The surface that this nanobody covers on the TfoX N-terminal domain-containing protein from Balneolaceae is made mostly of strands and loops. It combines methionine, leucine and phenylalanine side chains with a glycine-rich stretch, an acidic loop and scattered basic residues.

Target sequence: MSYNSKLEDRIDHFFIDNELLEKKKQMGGVGWLINGNMCFGIFEDLLVVRFEESIARSLVSKKGVSLFEQEQDDLNGFISLEPIIYNNNKAFRKFLTHSFDYTSTLPAKEHDDTRNLDLDL

Starting nanobody: QVQLQESGGGLVQAGGSLRLSCTTSGFTSSLNKVSWFRQAPGEEREFVGAIRLSDGSTYYADSVKGRFTISRDNAKNTFYLQMNSLKTEDTAVYYCAAGSDDSIRSRFFFFWDYWGQGTQVTVSS

Backbone model:
Amino acid sequence: MSYNSKLEDRIDHFFIDNELLEKKKQMGGVGWLINGNMCFGIFEDLLVVRFEESIARSLVSKKGVSLFEQEQDDLNGFISLEPIIYNNNKAFRKFLTHSFDYTSTLPAKEHDDTRNLDLDL
Amino acid sequence: QVQLQESGGGLVQAGGSLRLSCTTSGFTSSLNKVSWFRQAPGEEREFVGAIRLSDGSTYYADSVKGRFTISRDNAKNTFYLQMNSLKTEDTAVYYCAAGSDDSIRSRFFFFWDYWGQGTQVTVSS
């Protein structure tokens, strides 16, 4: 109901044995983080991936690619990929790898300061 | 390291108002967004609303639109949640959160980097 679990399995398999990604779940979505930085996630049937903001904006002219959560003024670097994009295995691997590489360059976040035990499974 | 501290929680009658504060400290120059979440017993943490620091844009969950307002005290590194027309279903622990990117529309907790310890709001009938 909340998100595409087959797509979750594909992502888990693609990054099998990866020790940098931390998966977190909430009703309606799942996200993978690198050093506390949101990298990619699944919300319903959309694959959301993070890029540098200008690159993300340049990609949304392509059919099946849009800004995550629909505001053109948001310069957050996250784009949504529809099944027409991620059902192509070459595109799937390319988007995930580039998102992983970009997000790996970001400074680590200080998640240790939160006491959010109900969110840590 | 960034630290967040909520205050202003308490008991209020339905239909009443309450203002929460979130004071930020530490390396706050890297912050680009602040949000409020809430958590009722036995439920997941729920997005309430957020403010983008660069332009003051705000975004609210549908359940609080028109009743809740987020604002910033430019001089004090303090953010407010003004809650009006309170309902019993607004009863929850309220958390402030912050992040360094400017994505304020995500309802999911894993888009937010730093968290306070929460302040209890109880709305009685």

Nothing here is measured: the structures are predictions, and every binding outcome is inferred from them. Residues are numbered sequentially along each chain, not by an antibody scheme. Every change is in the binder, and each mutant is built on and compared with the best design so far, called the reference.

At the start, most contacts come from the binder's third complementarity-determining loop, CDR3. Its polar residues meet the target's loops, while its phenylalanines, F108 to F111, lie mainly against the strands. From outside CDR3, binder R52 pairs with target D74, and framework residues E44 and R45 sit by target Q26.

S100D with D113R comes out ahead in the prediction. Binder S100 gives up a hydrogen bond to target K109, and the aspartate replacing it forms a salt bridge with target R50. At binder position 113, the salt bridge to K109 goes, and arginine instead hydrogen-bonds to target N37 and the backbone of N35 while resting against G36 and P107. The pose shifts, and binder R107 loses its salt bridge to target E69. The new contacts plausibly outweigh the old, though neither change is isolated. This mutant becomes the reference.

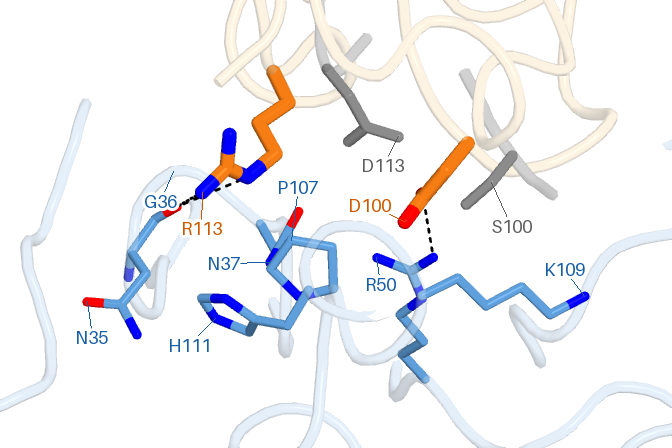
S100D and D113R near target N35, N37, R50 and K109, with old side chains in gray, new ones in orange and target residues in blue. Only one of the repeated predictions is pictured each time, with dashes for its possible hydrogen bonds; the text goes by what most predictions agree on, which may be fewer bonds.

D102S with R113D raises predicted affinity. Where binder D102 leans on target L75, serine hydrogen-bonds to that residue's backbone. Position 113 returns to aspartate, leaving the patch around target G36 to lie against K109. In the shifted pose, binder D100 gains a salt bridge to target K109, so an acid at 100 seems well placed in this basic area. The reversal also shows that a change carried along in an improved pair need not be worth keeping. Both S102 and D113 go forward.

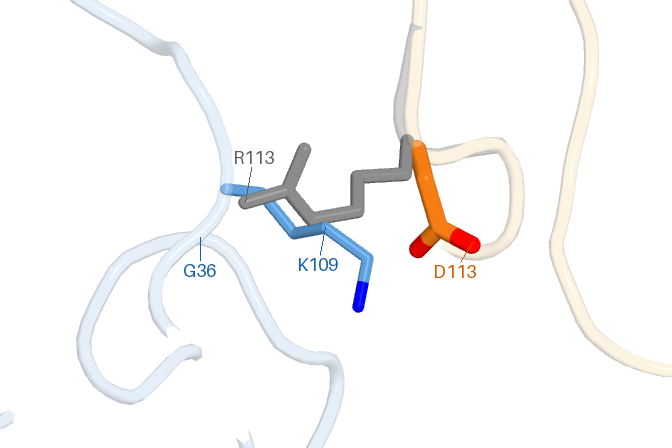
R113D beside target G36 and K109, with the old binder laid onto the new pose.

F108H falls far behind in the prediction. In the reference, binder F108 lies across target Q26, G28, G29 and F43. Glycines have no side chain, so they let a flat ring settle close to the backbone. Histidine is also flat, but it is smaller and more polar, and probably costs more to bury here. The mutant has no reliable pose in which to check this idea, and F108 stays.

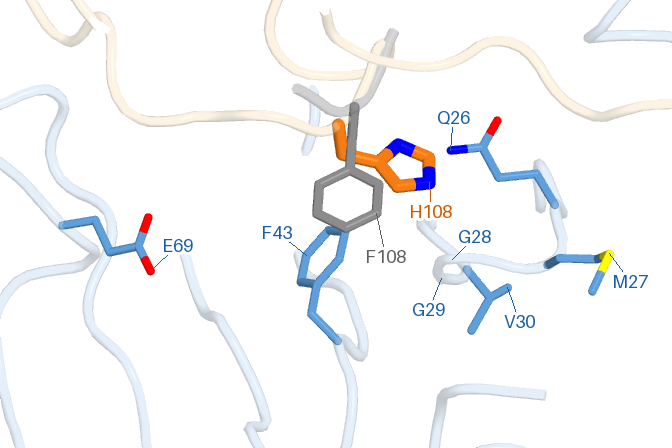
F108H with target Q26, G28, G29 and F43.

R107K with D113N leaves predicted affinity about the same. Binder R107 makes hydrogen bonds with target Q26 and M27, whereas lysine only grazes Q26 and E69. Binder N113 rests against target K109 just as the aspartate does. Unless the effects cancel, neither those hydrogen bonds nor the charge at 113 appears to contribute much. Neither change is kept.

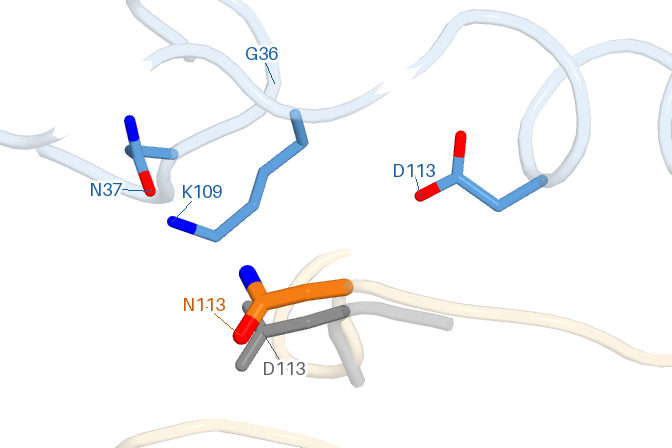
Binder D113N near target G36, N37, K109 and the target's own D113.

With R107S and F108T, predicted affinity is much lower. The changes remove the arginine that reaches the backbone of target M27 and put a short, polar side chain in place of the ring covering target G28, G29 and F43. No dependable pose emerges. Since position 107 has accepted lysine and position 108 has rejected histidine, the missing ring is the likelier cause, although serine may add to the loss. The reference stands.

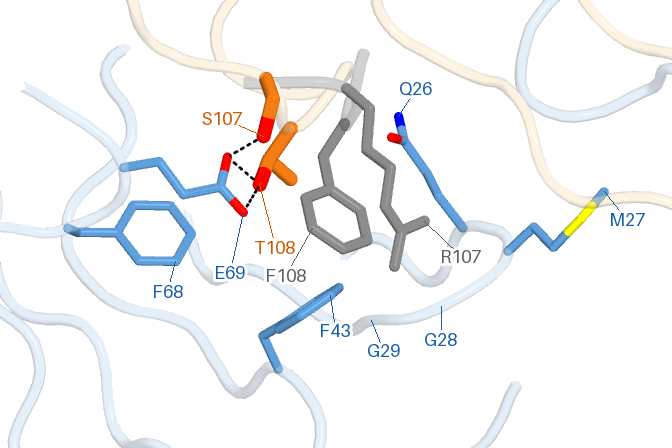
R107S and F108T with target Q26, M27, G28, F43 and E69.

F108V with F111W comes out far behind in the prediction. In the reference, binder F111 sits in a hydrophobic cluster of target M38, F43, F68 and F78, and binder F108 also touches F43. Valine may be too short to cover the glycine stretch, and tryptophan may be too bulky for the cluster. The mutant cannot be placed with confidence, so either or both could be responsible, and it is set aside.

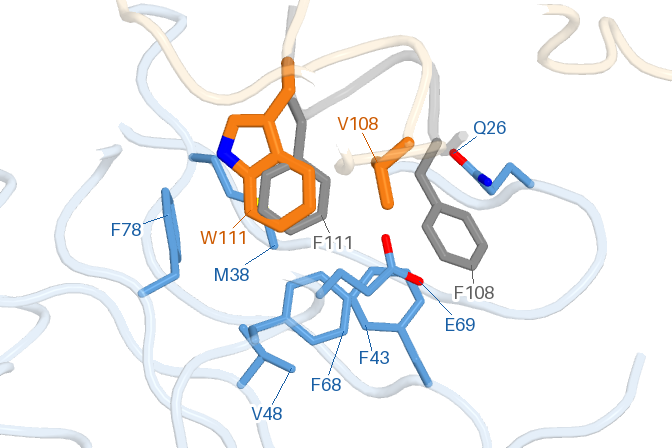
F108V and F111W among target Q26, M38, F43, F68 and F78.

For S106L, predicted affinity is higher. Binder S106 hardly reaches target E69, but leucine packs against E69, F68 and F78. Those target phenylalanines also contact binder F111, so the leucine probably extends an existing hydrophobic patch over surface that serine is too small to cover. As the only change, it can take the credit, and L106 joins the reference.

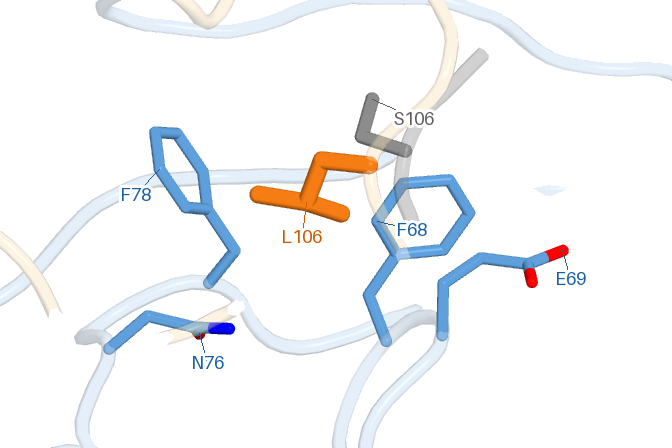
S106L next to target F68, E69, N76 and F78.

S103T with F109L lowers predicted affinity sharply. Binder S103 hydrogen-bonds to target N76 in the reference, while binder F109 lies against target K24, Q26 and L117. Threonine keeps the hydroxyl but adds a methyl that could crowd its neighbors, and leucine stays hydrophobic but lacks a broad ring face. The pose is too uncertain to show which matters more, and neither change goes forward.

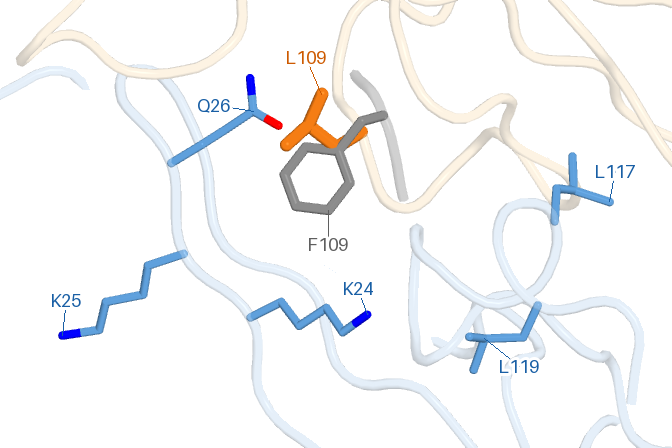
F109L with target K24, Q26, L117 and L119.

L106I with F108V comes out behind in the prediction. Isoleucine keeps contact with target F68 but lets go of E69 and F78. Valine still touches target Q26 and F43 but misses G28 and G29. The pose shifts, and binder F109 slips off target K24. Both new side chains are hydrophobic, which suggests that shape and reach matter as well as greasiness. The reference keeps L106 and F108.

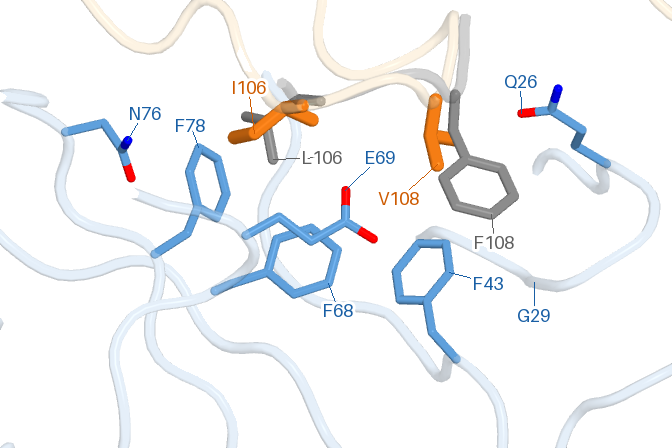
L106I and F108V against target Q26, G29, F43, F68, E69 and F78.

D101N is about level with the reference in the prediction. Aspartate and asparagine are similar in size, and each rests against target N76. Nearby, binder S102 trades a hydrogen bond with the backbone of target L75 for one with D74, and binder R52 gains a salt bridge to target E71. These rearrangements bring no clear net benefit, so the change is not adopted.

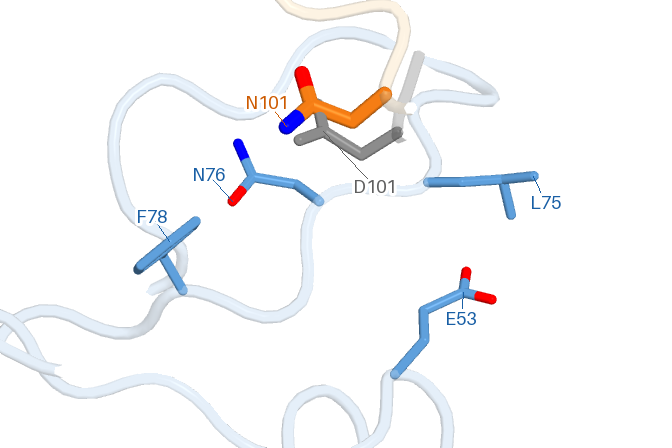
D101N near target E53, L75, N76 and F78.

Predicted affinity drops steeply for R52I with F111L. Isoleucine cannot make the salt bridge that binder R52, in CDR2, forms with target D74. Leucine offers less surface than F111 to the target's M38, F43, F68 and F78. With separate parts of the interface altered together and no trustworthy pose, the loss cannot be assigned to either one. The reference is unchanged.

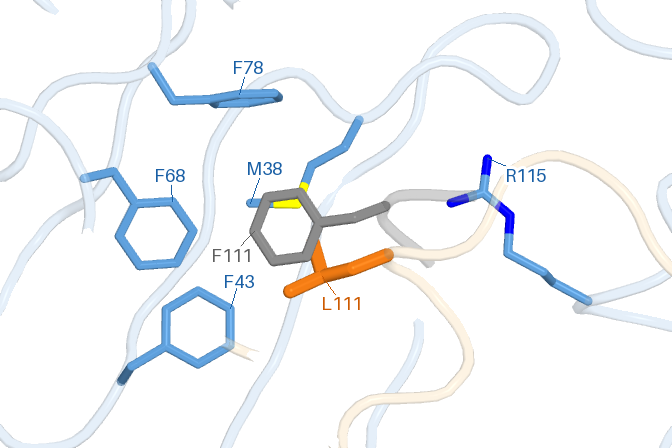
F111L with target M38, F43, F68 and F78.

D101I with F109M ends up far behind in the prediction. Binder residue 101 moves from target N76 to F78. Methionine at 109 keeps both the packing and the backbone hydrogen bond with target Q26, but loses K24 and L117. As the pose shifts, binder S103 loses its hydrogen bond to target N76, binder F108 leaves target G29, and binder Y114 leaves target K109. The pair seems to unsettle CDR3 well beyond the altered positions, and it is dropped.

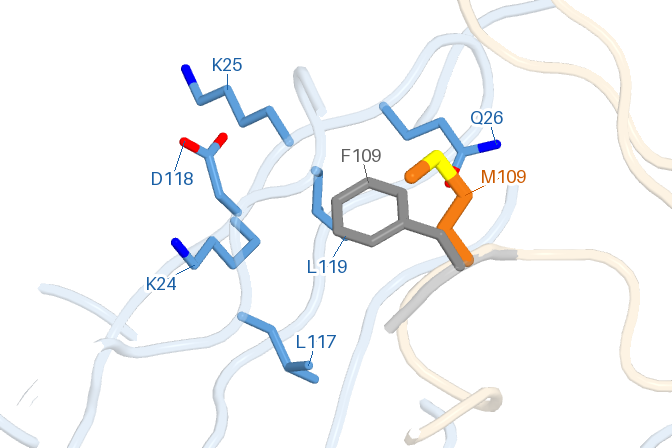
F109M beside target K24, Q26 and L117.

D101N with S102G comes out far ahead in the prediction. Binder residue 101 leaves target N76, and the asparagine now hydrogen-bonds to target E53 and the backbone of G77 while touching F78. Glycine gives up the serine hydroxyl but keeps the backbone-to-backbone hydrogen bond with target L75. The pose shifts, taking binder S103 from target N76 to E69 and bringing binder R52 against target D74.

Because D101N alone makes little difference on the same reference, the gain appears to depend on glycine. Its backbone freedom may let the loop turn N101 toward target E53, where an amide can donate a hydrogen bond and an aspartate would be repelled. S102G is not tested alone, so the asparagine's share remains uncertain. Both changes enter the reference.

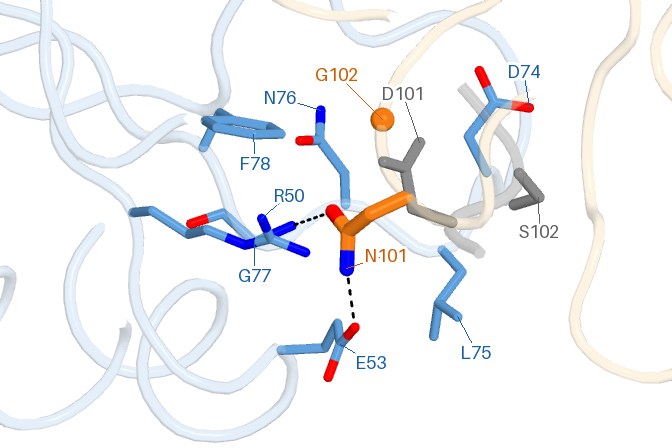
D101N and S102G among target E53, L75, N76, G77 and F78.

With L106R and F111L, predicted affinity is far lower. Arginine stays against target F68, hydrogen-bonds to its backbone and to N76, and forms a salt bridge with E69. Leucine at 111 retains target M38 and F43 but no longer reaches F68 or F78, and binder F110 loses target M38. The new polar contacts apparently fail to make up for the thinner hydrophobic packing, though placing a charge beside the cluster may carry its own cost. Neither change is retained.

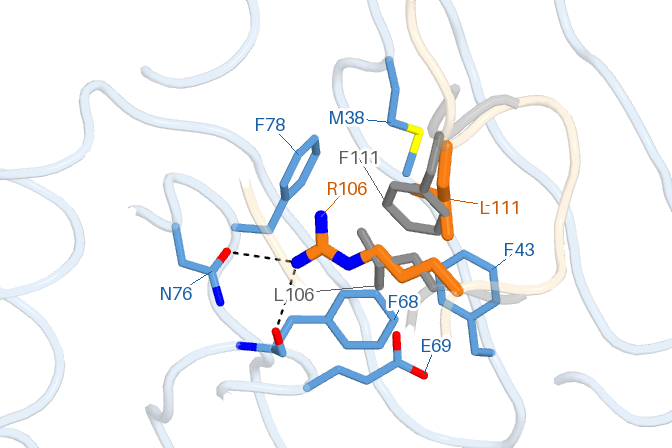
L106R and F111L with target M38, F43, F68, E69, N76 and F78.

F109L on its own falls behind in the prediction. The binder's backbone hydrogen bond to target Q26 survives, but the packing against K24 and Q26 disappears. Binder R45 also loses its hydrogen bond to target Q26, and binder F110 loses contact with target K25. Lysine and glutamine have hydrocarbon stems beneath their polar tips, and a ring probably covers these better than leucine can. F109 stays.

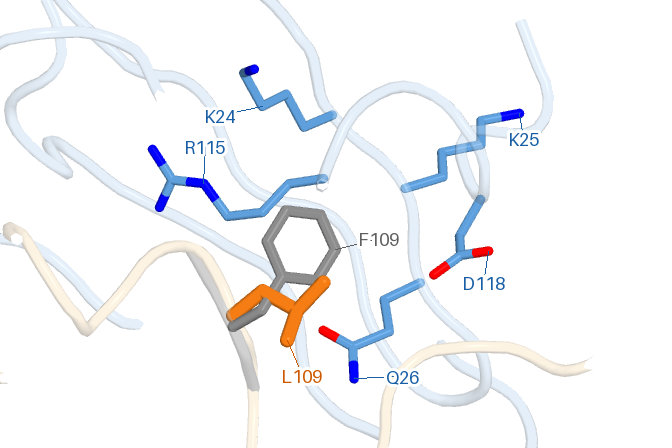
F109L next to target K24, K25 and Q26.

F109E with F111V gives much lower predicted affinity. Glutamate keeps only the backbone hydrogen bond to target Q26 and forms no salt bridge with K24, despite their opposite charges. Valine reaches target M38 but not F43, F68 or F78. Contacts also thin elsewhere, with binder E44 leaving target M27 and binder L106 leaving target E69. Losing both rings likely strips away too much packing, and the reference holds.

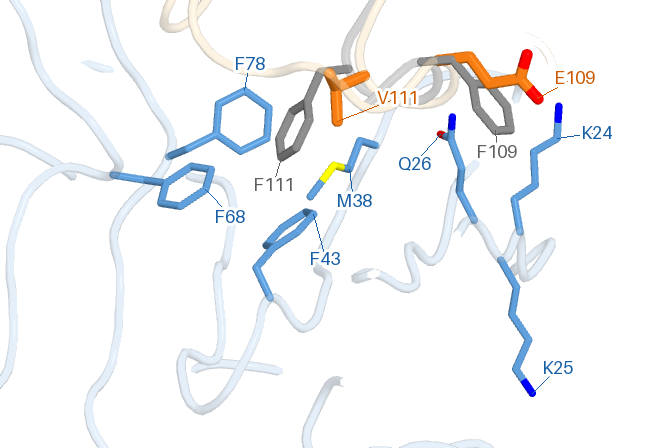
F109E and F111V with target K24, Q26, M38, F43, F68 and F78.

The best design overall is the mutant that adds D101N and S102G. Relative to the start it carries S100D, D101N, D102G and S106L, with position 113 back at aspartate. Its interface is modelled with confidence, and its predicted affinity is far higher than that of the starting nanobody.

Final nanobody: QVQLQESGGGLVQAGGSLRLSCTTSGFTSSLNKVSWFRQAPGEEREFVGAIRLSDGSTYYADSVKGRFTISRDNAKNTFYLQMNSLKTEDTAVYYCAAGDNGSIRLRFFFFWDYWGQGTQVTVSS

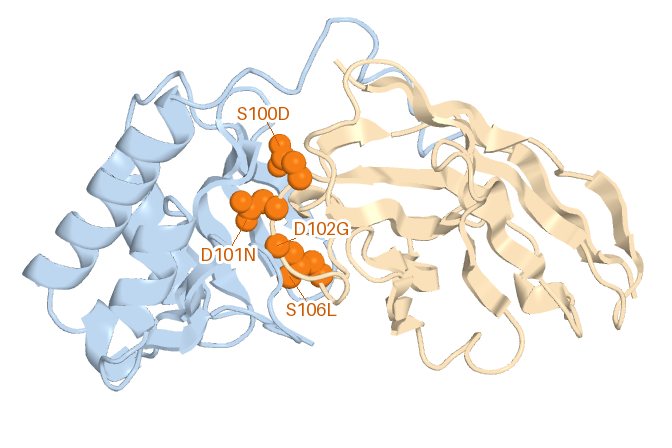
The whole final complex, with the target in pale blue, the binder in pale orange and side chains that differ from the start as orange spheres.

Against this target, the predictions favor a CDR3 with an aromatic core. Binder F108 covers the target's G28, G29 and F43, binder F109 lies along target K24 and Q26, and binder F111 fills the cluster of target M38, F43, F68 and F78. Single changes support phenylalanine at 108 and 109, whereas the evidence at 111 comes only from pairs. Binder F110 packs broadly around target V30, L33 and M38, but is never varied. Leucine at 106 extends the core toward target F68.

Around that core, the predictions favor an acid at binder position 100 to meet target R50 and K109, and asparagine at 101 together with glycine at 102 to reach target E53 and the backbone of L75 and G77. Binder positions 107 and 113 appear to tolerate conservative changes. The thing to avoid is trading the core rings for smaller, aliphatic or polar side chains: every such mutant has lower predicted affinity, even one that gains hydrogen bonds and a salt bridge nearby.